The target was a fungal protein containing a histidine phosphotransfer (HPt) domain. The site lay across its helices, where hydrophobic side chains were mixed with polar and charged ones.

Target sequence: MTTFDQLLDMDDEDDHGFSFSIVSNYFEQAEATFKEMDTALNKGDLSELSRLGHFLKGSSAAIGLSKVKKTCERIQNIGNRQDGEERLTEAEALKRIESLLEQVKEEYAEAEAHLKSIYEEAR

Starting nanobody (VHH) sequence: QVQLQESGGGLVQPGGSLRLSCAASGDFLFLIGPGWYRQAPGHQRELVAVKDYSGSTDYTESVKGRFTISRDNARKMVYLQMNSLKPEDTAVYYCNAKVLILIDGTLRREDYWGQGTQVTVSS

In silico complex, binder last:
């Protein structure tokens, strides 16, 4: 049973409003977090990028968005200058995070469109 | 860890106003069904106002038309605007909300309560 299926199962018998409110709140938080990541990247603030990656990783996991979660986890770790077993310079970390931020925004847009279509079809 | 912290209580004359705030902090996805409860000495804790997951609000009868619950998702805040205060509104006011957490692959709803803020309405 997927995590999103577990979220749907928490809805009351005749009402999908609970899961929809969680998903809607997630969209607002994710979009705000991406703007904060843009700002942190422009300042070269790796510590802030790591914090923001950790935050969005957790909320994405709770919704069941595994691609977004995994990319956020990489941002978190690279913000601590680690990529797997590799230790990074500040410049290398910022360069990789710039690319990952672009990637995660695309993954998010795909997930957002998919989730919205689910609630439109659920009538 | 998720924490809820109330503020904005105090001493006010009958007919006055106060705005209570509840700040949420932590790593989890956002608040679900936030509400305000109150407890006067010698009484059971009672519901004051709740904003359910559908966005609908419910108020105990004695505060309808005087109190307004609201939330600011971007700031992770829940508010209670209290107008036309009466001596019978004197109580400790508590913020309550649920959050979603993921524990070992299982999605759970967990309740959180603040520590309370004293509201005193006296002539």
């Amino acid at each position: 049973m997927t995590t999103f299926d577990q979220l749907l199962d928490m809805d009351d018998e005749d009402d999908h409003g609970f899961s929809f409110s969680i998903v809607s709140n997630y969209f607002e938080q994710a979009e705000a977090t991406f703007k904060e990541m843009d700002t942190a990247l422009n300042k070269g603030d790796l510590s802030e990028l790591s914090r923001l990656g950790h935050f969005l990783k957790g909320s994405s996991a709770a919704i069941g968005l595994s691609k977004v979660k995994k990319t956020c986890e990489r941002i978190q770790n690279i913000g601590n200058r680690q990529d797997g077993e590799e230790r990074l310079t500040e410049a290398e970390a910022l360069k990789r995070i710039e690319s990952l931020l672009e990637q995660v925004k695309e993954e998010y847009a795909e997930a957002e469109a998919h989730l919205k279509s689910i609630y439109e079809e659920a009538r | 860890q998720v924490q809820l912290q109330e503020s904005g209580g105090g001493l006010v004359q009958p007919g006055g106003s106060l705005r209570l705030s509840c700040a949420a902090s932590g790593d989890f996805l956002f608040l679900i069904g936030p509400g305000w409860y109150r407890q006067a000495p010698g009484h059971q804790r009672e519901l004051v106002a709740v904003k359910d997951y559908s966005g609908s609000t419910d108020y105990t009868e004695s505060v309808k038309g005087r109190f307004t619950i609201s939330r600011d998702n971007a700031r992770k805040m829940v508010y209670l605007q209290m107008n036309s205060l009466k001596p019978e509104d004197t109580a400790v006011y508590y913020c309550n909300a649920k959050v979603l957490i993921l524990i070992d692959g299982t999605l759970r709803r967990e309740d959180y309560w603040g520590q309370g803020t004293q509201v005193t309405v006296s002539s």

All structures and outcomes here were computed, with predicted interface quality standing in for measured affinity. Residues were numbered sequentially along each chain, without an antibody numbering scheme.

In the starting model, the binder's CDR1 loop lay against target Phe18, Ile22, Gln29, Ser59 and Ala62. CDR2 met target Gly17, Phe18 and Ser21, while CDR3 covered the region around target Gln6, Leu7 and Met10. Each variant was compared with the parent sequence, meaning the best design up to that point.

Arg109Ser, in CDR3, was predicted to weaken binding. Arginine had rested against target Phe18, and with serine the complex could not be modelled reliably. Serine was probably too short to cover the aromatic ring.

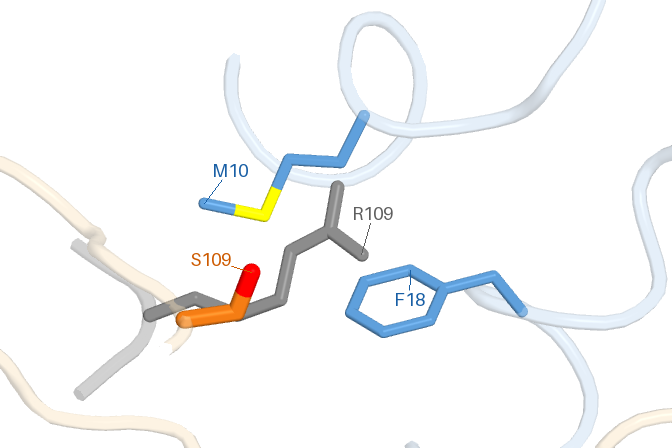
Arg109Ser, with the old side chain in gray, the new one in orange, and target Met10 and Phe18 in blue. Only one of the repeated predictions is pictured each time, with dashes for its possible hydrogen bonds; the text counts only contacts that most of the models share.

Arg109Lys was predicted to be beneficial and entered the parent sequence. Lysine kept the contact with target Phe18. Both lysine and arginine have long aliphatic stems that can lie against a ring, although the shared contact did not explain lysine's advantage.

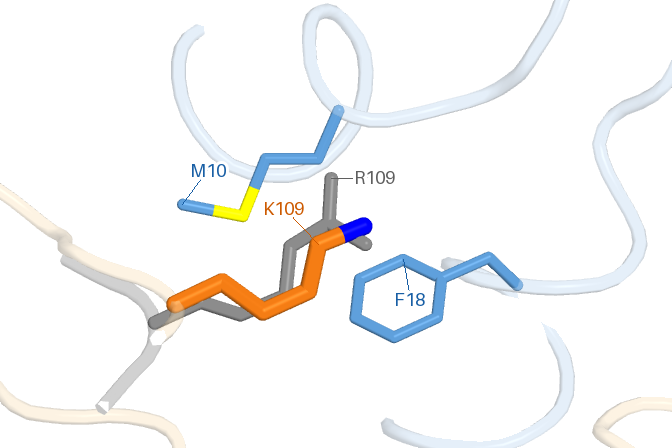
Arg109Lys beside target Met10 and Phe18.

Leu102Phe and Leu107Ile, made together in CDR3, were predicted to be deleterious. Leu102 had touched target Ala61, while Leu107 had contacted target Thr3, Gln6, Leu7 and Ala62, with a backbone hydrogen bond to Gln6. The variant had no dependable placement. Either the bulkier ring or isoleucine's branching near the backbone might have spoiled the fit.

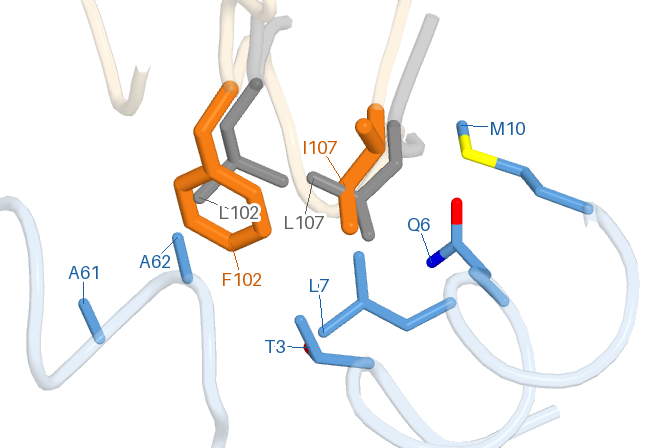
Leu102Phe and Leu107Ile with target Thr3, Gln6, Leu7, Met10, Ala61 and Ala62.

Phe28Trp, in CDR1, was predicted to be neutral and was not kept. Neither ring made a consistent contact with the target, so the extra aromatic surface apparently went unused.

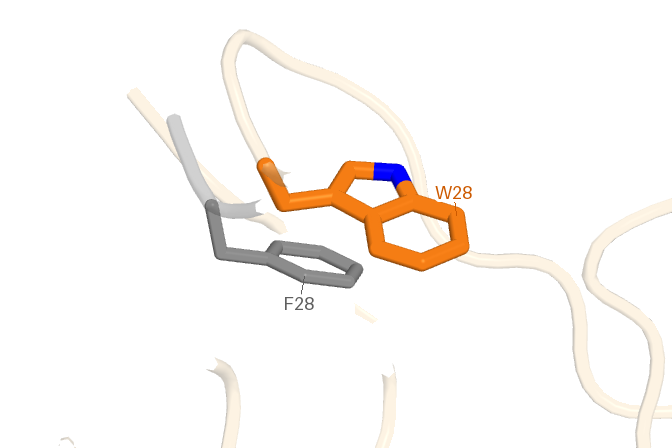
Phe28Trp, with no target residue near enough to be drawn.

With Phe30His, also in CDR1, predicted binding was weaker. Phenylalanine had nestled among target Ile22, Tyr26, Gln29, Ser59 and Ile63, whereas histidine retained only Ile22. A smaller, more polar ring seemed a poor match for this largely hydrophobic patch.

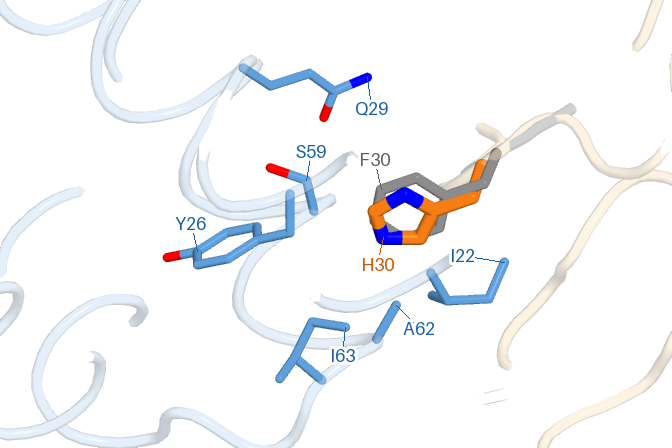
Phe30His among target Ile22, Tyr26, Gln29, Ser59, Ala62 and Ile63.

The neighbouring mutation Leu29Ala was predicted to strengthen binding and was carried forward. Leucine had pressed against target Gly58 and Ala62, while alanine only grazed these residues and target Gln29 and Ser59. Elsewhere, binder Leu100 gained a contact with target Ile22. Removing bulk may have let the surrounding loops settle more closely onto the helices.

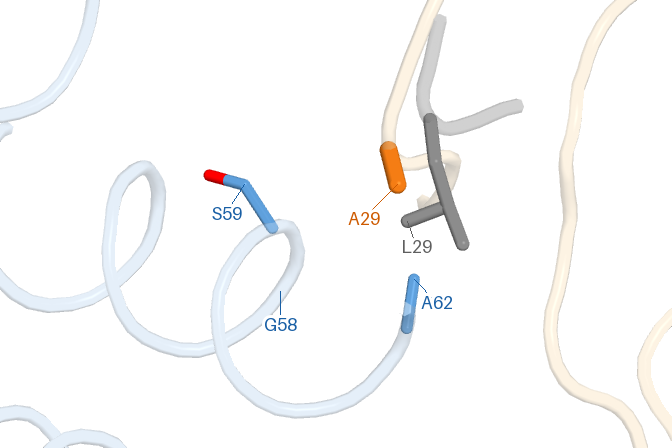
Leu29Ala opposite target Gly58, Ser59 and Ala62.

Phe28Trp, now in the parent sequence carrying Ala29, was predicted to be neutral. Where phenylalanine had made no lasting contact, tryptophan brushed target Gly58, and binder Lys76 gained a hydrogen bond to target Ser59. These additions brought no clear advantage, so Phe28 stayed.

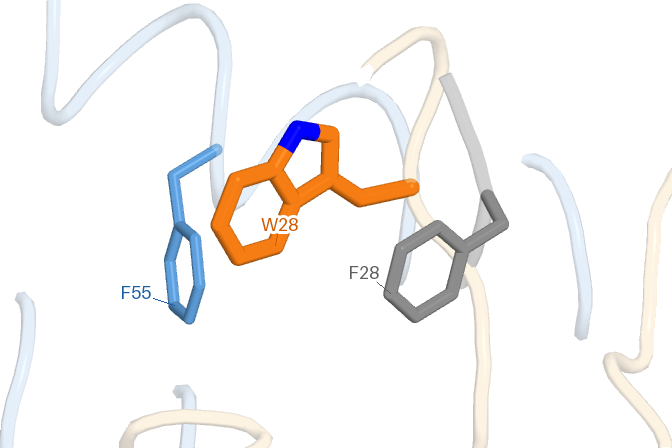
Phe28Trp near target Phe55.

Thr106Asp, in CDR3, left predicted binding about the same and was not adopted. Both side chains only skimmed target Gln6, suggesting a peripheral position where a negative charge could remain in water.

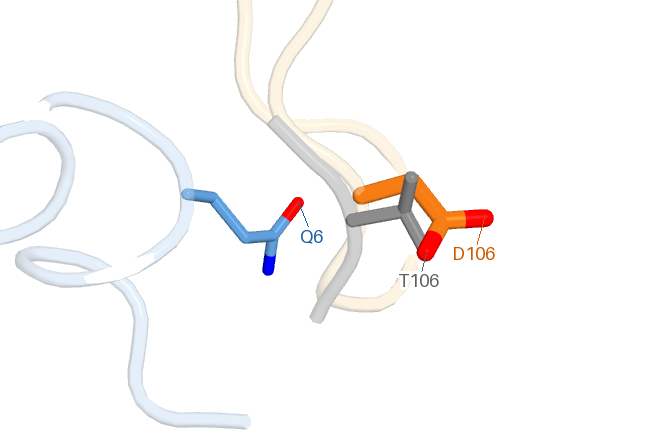
Thr106Asp beside target Gln6.

Ala29Ile in CDR1, combined with Leu100Phe in CDR3, was predicted to be strongly deleterious. Ala29 had sat lightly on the target, and Leu100 had lain against target Met10 and Ile22. With both enlarged, no reliable binding arrangement emerged. Crowding was a plausible cause, consistent with the earlier gain from shrinking residue 29, but neither mutation was tested alone.

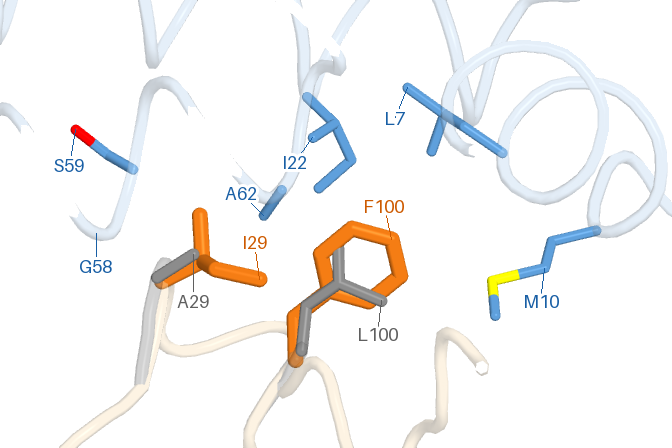
Ala29Ile and Leu100Phe with target Leu7, Met10, Ile22, Gly58, Ser59 and Ala62.

With Phe30Ala in CDR1 and Tyr53Thr in CDR2, predicted binding was far weaker. Phe30 had contacted target Ile22, Asn25, Tyr26, Gln29, Ser59 and Ile63, and Tyr53 had covered target Gly17, Phe18 and Ser21. The variant could not be positioned with confidence. Losing both rings presumably removed much of the buried surface, though the share of each remained unknown.

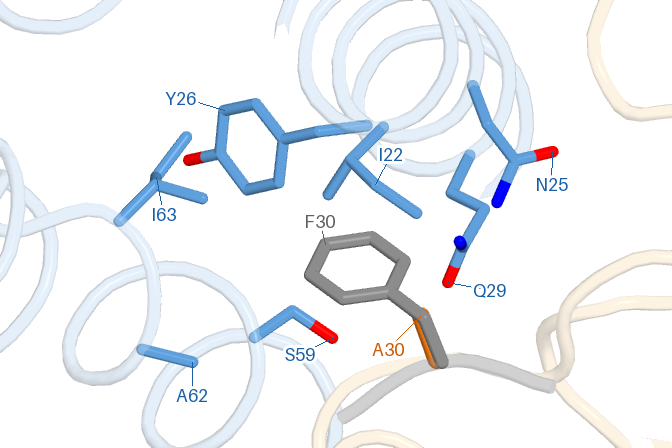
Phe30Ala among target Ile22, Asn25, Tyr26, Gln29, Ser59, Ala62 and Ile63.

Phe30Lys alone was predicted to weaken binding greatly. The ring's broad contact around target Ile22, Tyr26 and Ile63 gave way to an uncertain placement of the whole binder. Lysine lacked the flat aromatic face and would probably have had to bury its charge among nonpolar groups, which could explain why it fared worse than histidine.

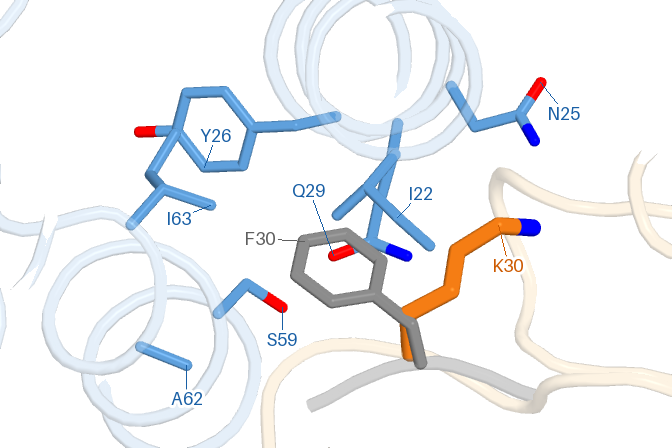
Phe30Lys with target Ile22, Asn25, Tyr26, Gln29, Ser59, Ala62 and Ile63.

Asp27Leu in CDR1 and Leu107Met in CDR3 were together predicted to be deleterious. Leu27 leaned on target His54, which aspartate had only just reached. Met107 preserved the backbone hydrogen bond to target Gln6 and the packing with Gln6, Leu7 and Met10, but lost target Ala62. Binder Asn73 gained a backbone hydrogen bond to target Gln29, and binder Leu102 reached target Thr3. New contacts thus did not guarantee improvement. Losing the Ala62 contact or the aspartate's polarity may have outweighed them.

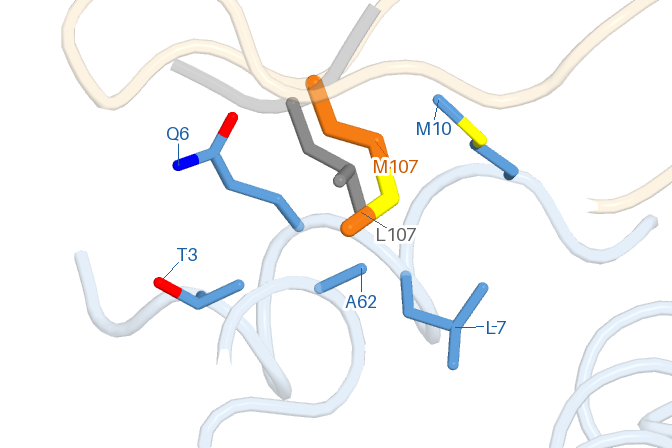
Leu107Met with target Thr3, Gln6, Leu7, Met10 and Ala62.

Ile32Arg, in CDR1, was predicted to weaken binding. Isoleucine had sat against target Phe18 and Ile22, but arginine found no stable partner and the binder shifted. Binder Leu31 took over those contacts and binder Asp27 formed a salt bridge with target Lys57, while binder Phe30 lost target Ile22, Tyr26 and Ser59. The hydrophobic surface apparently could not accommodate a long, charged residue here without disturbing Phe30.

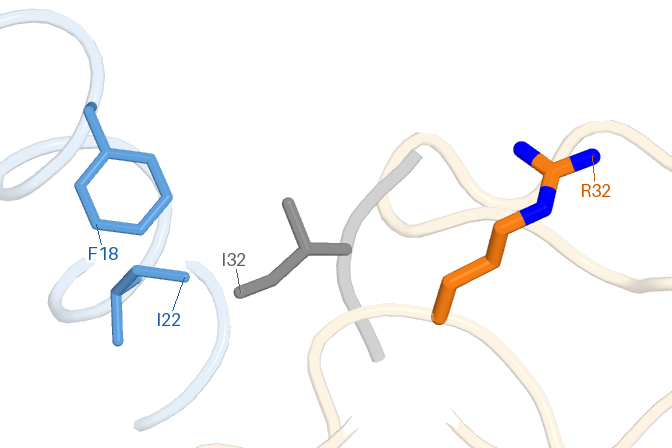
Ile32Arg beside target Phe18 and Ile22.

Leu31Phe and Pro34Val, both in CDR1, were jointly predicted to be beneficial and joined the parent sequence. Neither position contacted the target consistently before or after. In the binder's framework, however, Asn73 gained a hydrogen bond to target Gln29, Ala74 met target Phe55, and Arg75 formed a salt bridge with target Glu48. Binder Tyr53 lost target Gly17, and binder Leu100 lost target Ile22. The effect was probably indirect, perhaps through loop shape, and could not be assigned to either mutation.

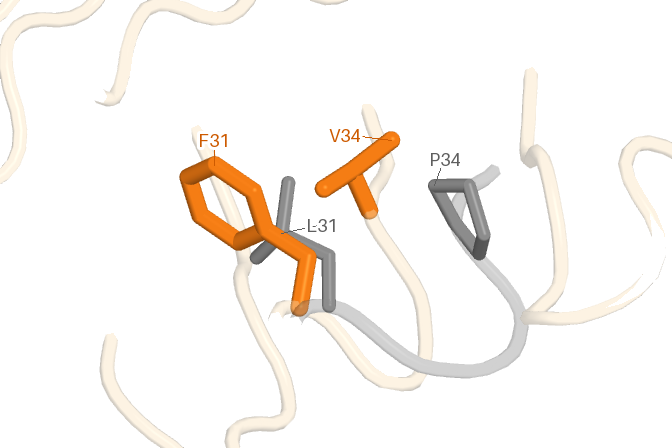
Leu31Phe and Pro34Val, with no target residue close enough to be drawn.

Glu110Asp, in CDR3, was predicted to be neutral, and the parent sequence stood. Neither acid engaged the target steadily, so shortening the side chain while keeping its charge presumably altered little.

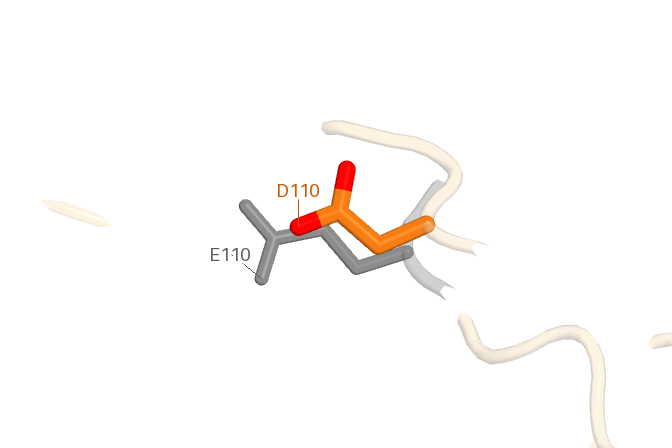
Glu110Asp, with no target residue within drawing range.

The best design overall combined Leu29Ala, Leu31Phe, Pro34Val and Arg109Lys. Its predicted binding was far stronger than that of the starting nanobody, and its interface was modelled with moderate confidence.

Final sequence: QVQLQESGGGLVQPGGSLRLSCAASGDFAFFIGVGWYRQAPGHQRELVAVKDYSGSTDYTESVKGRFTISRDNARKMVYLQMNSLKPEDTAVYYCNAKVLILIDGTLRKEDYWGQGTQVTVSS

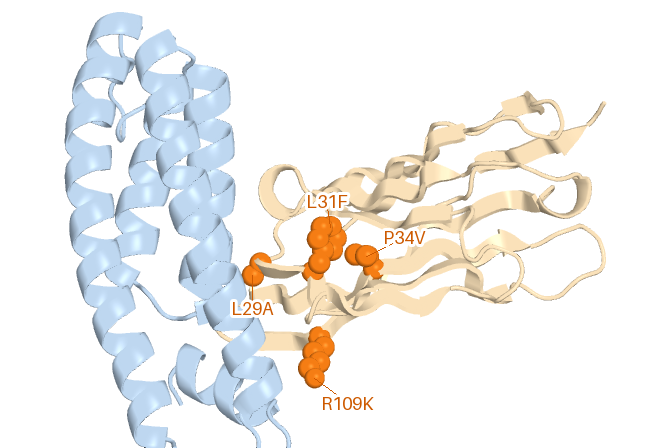
The final complex, with the target in pale blue, the binder in pale orange, and side chains that differ from the start as orange spheres.

Taken together, the predictions favored a binder with a hydrophobic centre. Its clearest requirement was a nonpolar ring at position 30, where phenylalanine lay against target Ile22, Tyr26, Ser59, Ala62 and Ile63. They also favored a small residue at 29, hydrophobic isoleucine at 32 against target Phe18, and lysine at 109 along target Met10 and Phe18. Binder Tyr53, Leu100, Leu102 and Leu107 supplied further packing and seemed worth keeping, although each was changed only in a double mutant.

Polar contacts surrounded this centre in the final model. Binder Gly105 and Leu107 made backbone hydrogen bonds to target Gln6, while binder Asp27, Asn73 and Arg75 paired with target His54, Gln29 and Glu48, respectively. The pairing of Phe31 and Val34 in the binder was favored even without steady contact. The predictions disfavored polar or charged replacements at binder position 30, arginine at 32, a short serine at 109, and added bulk at 29 and 100 together.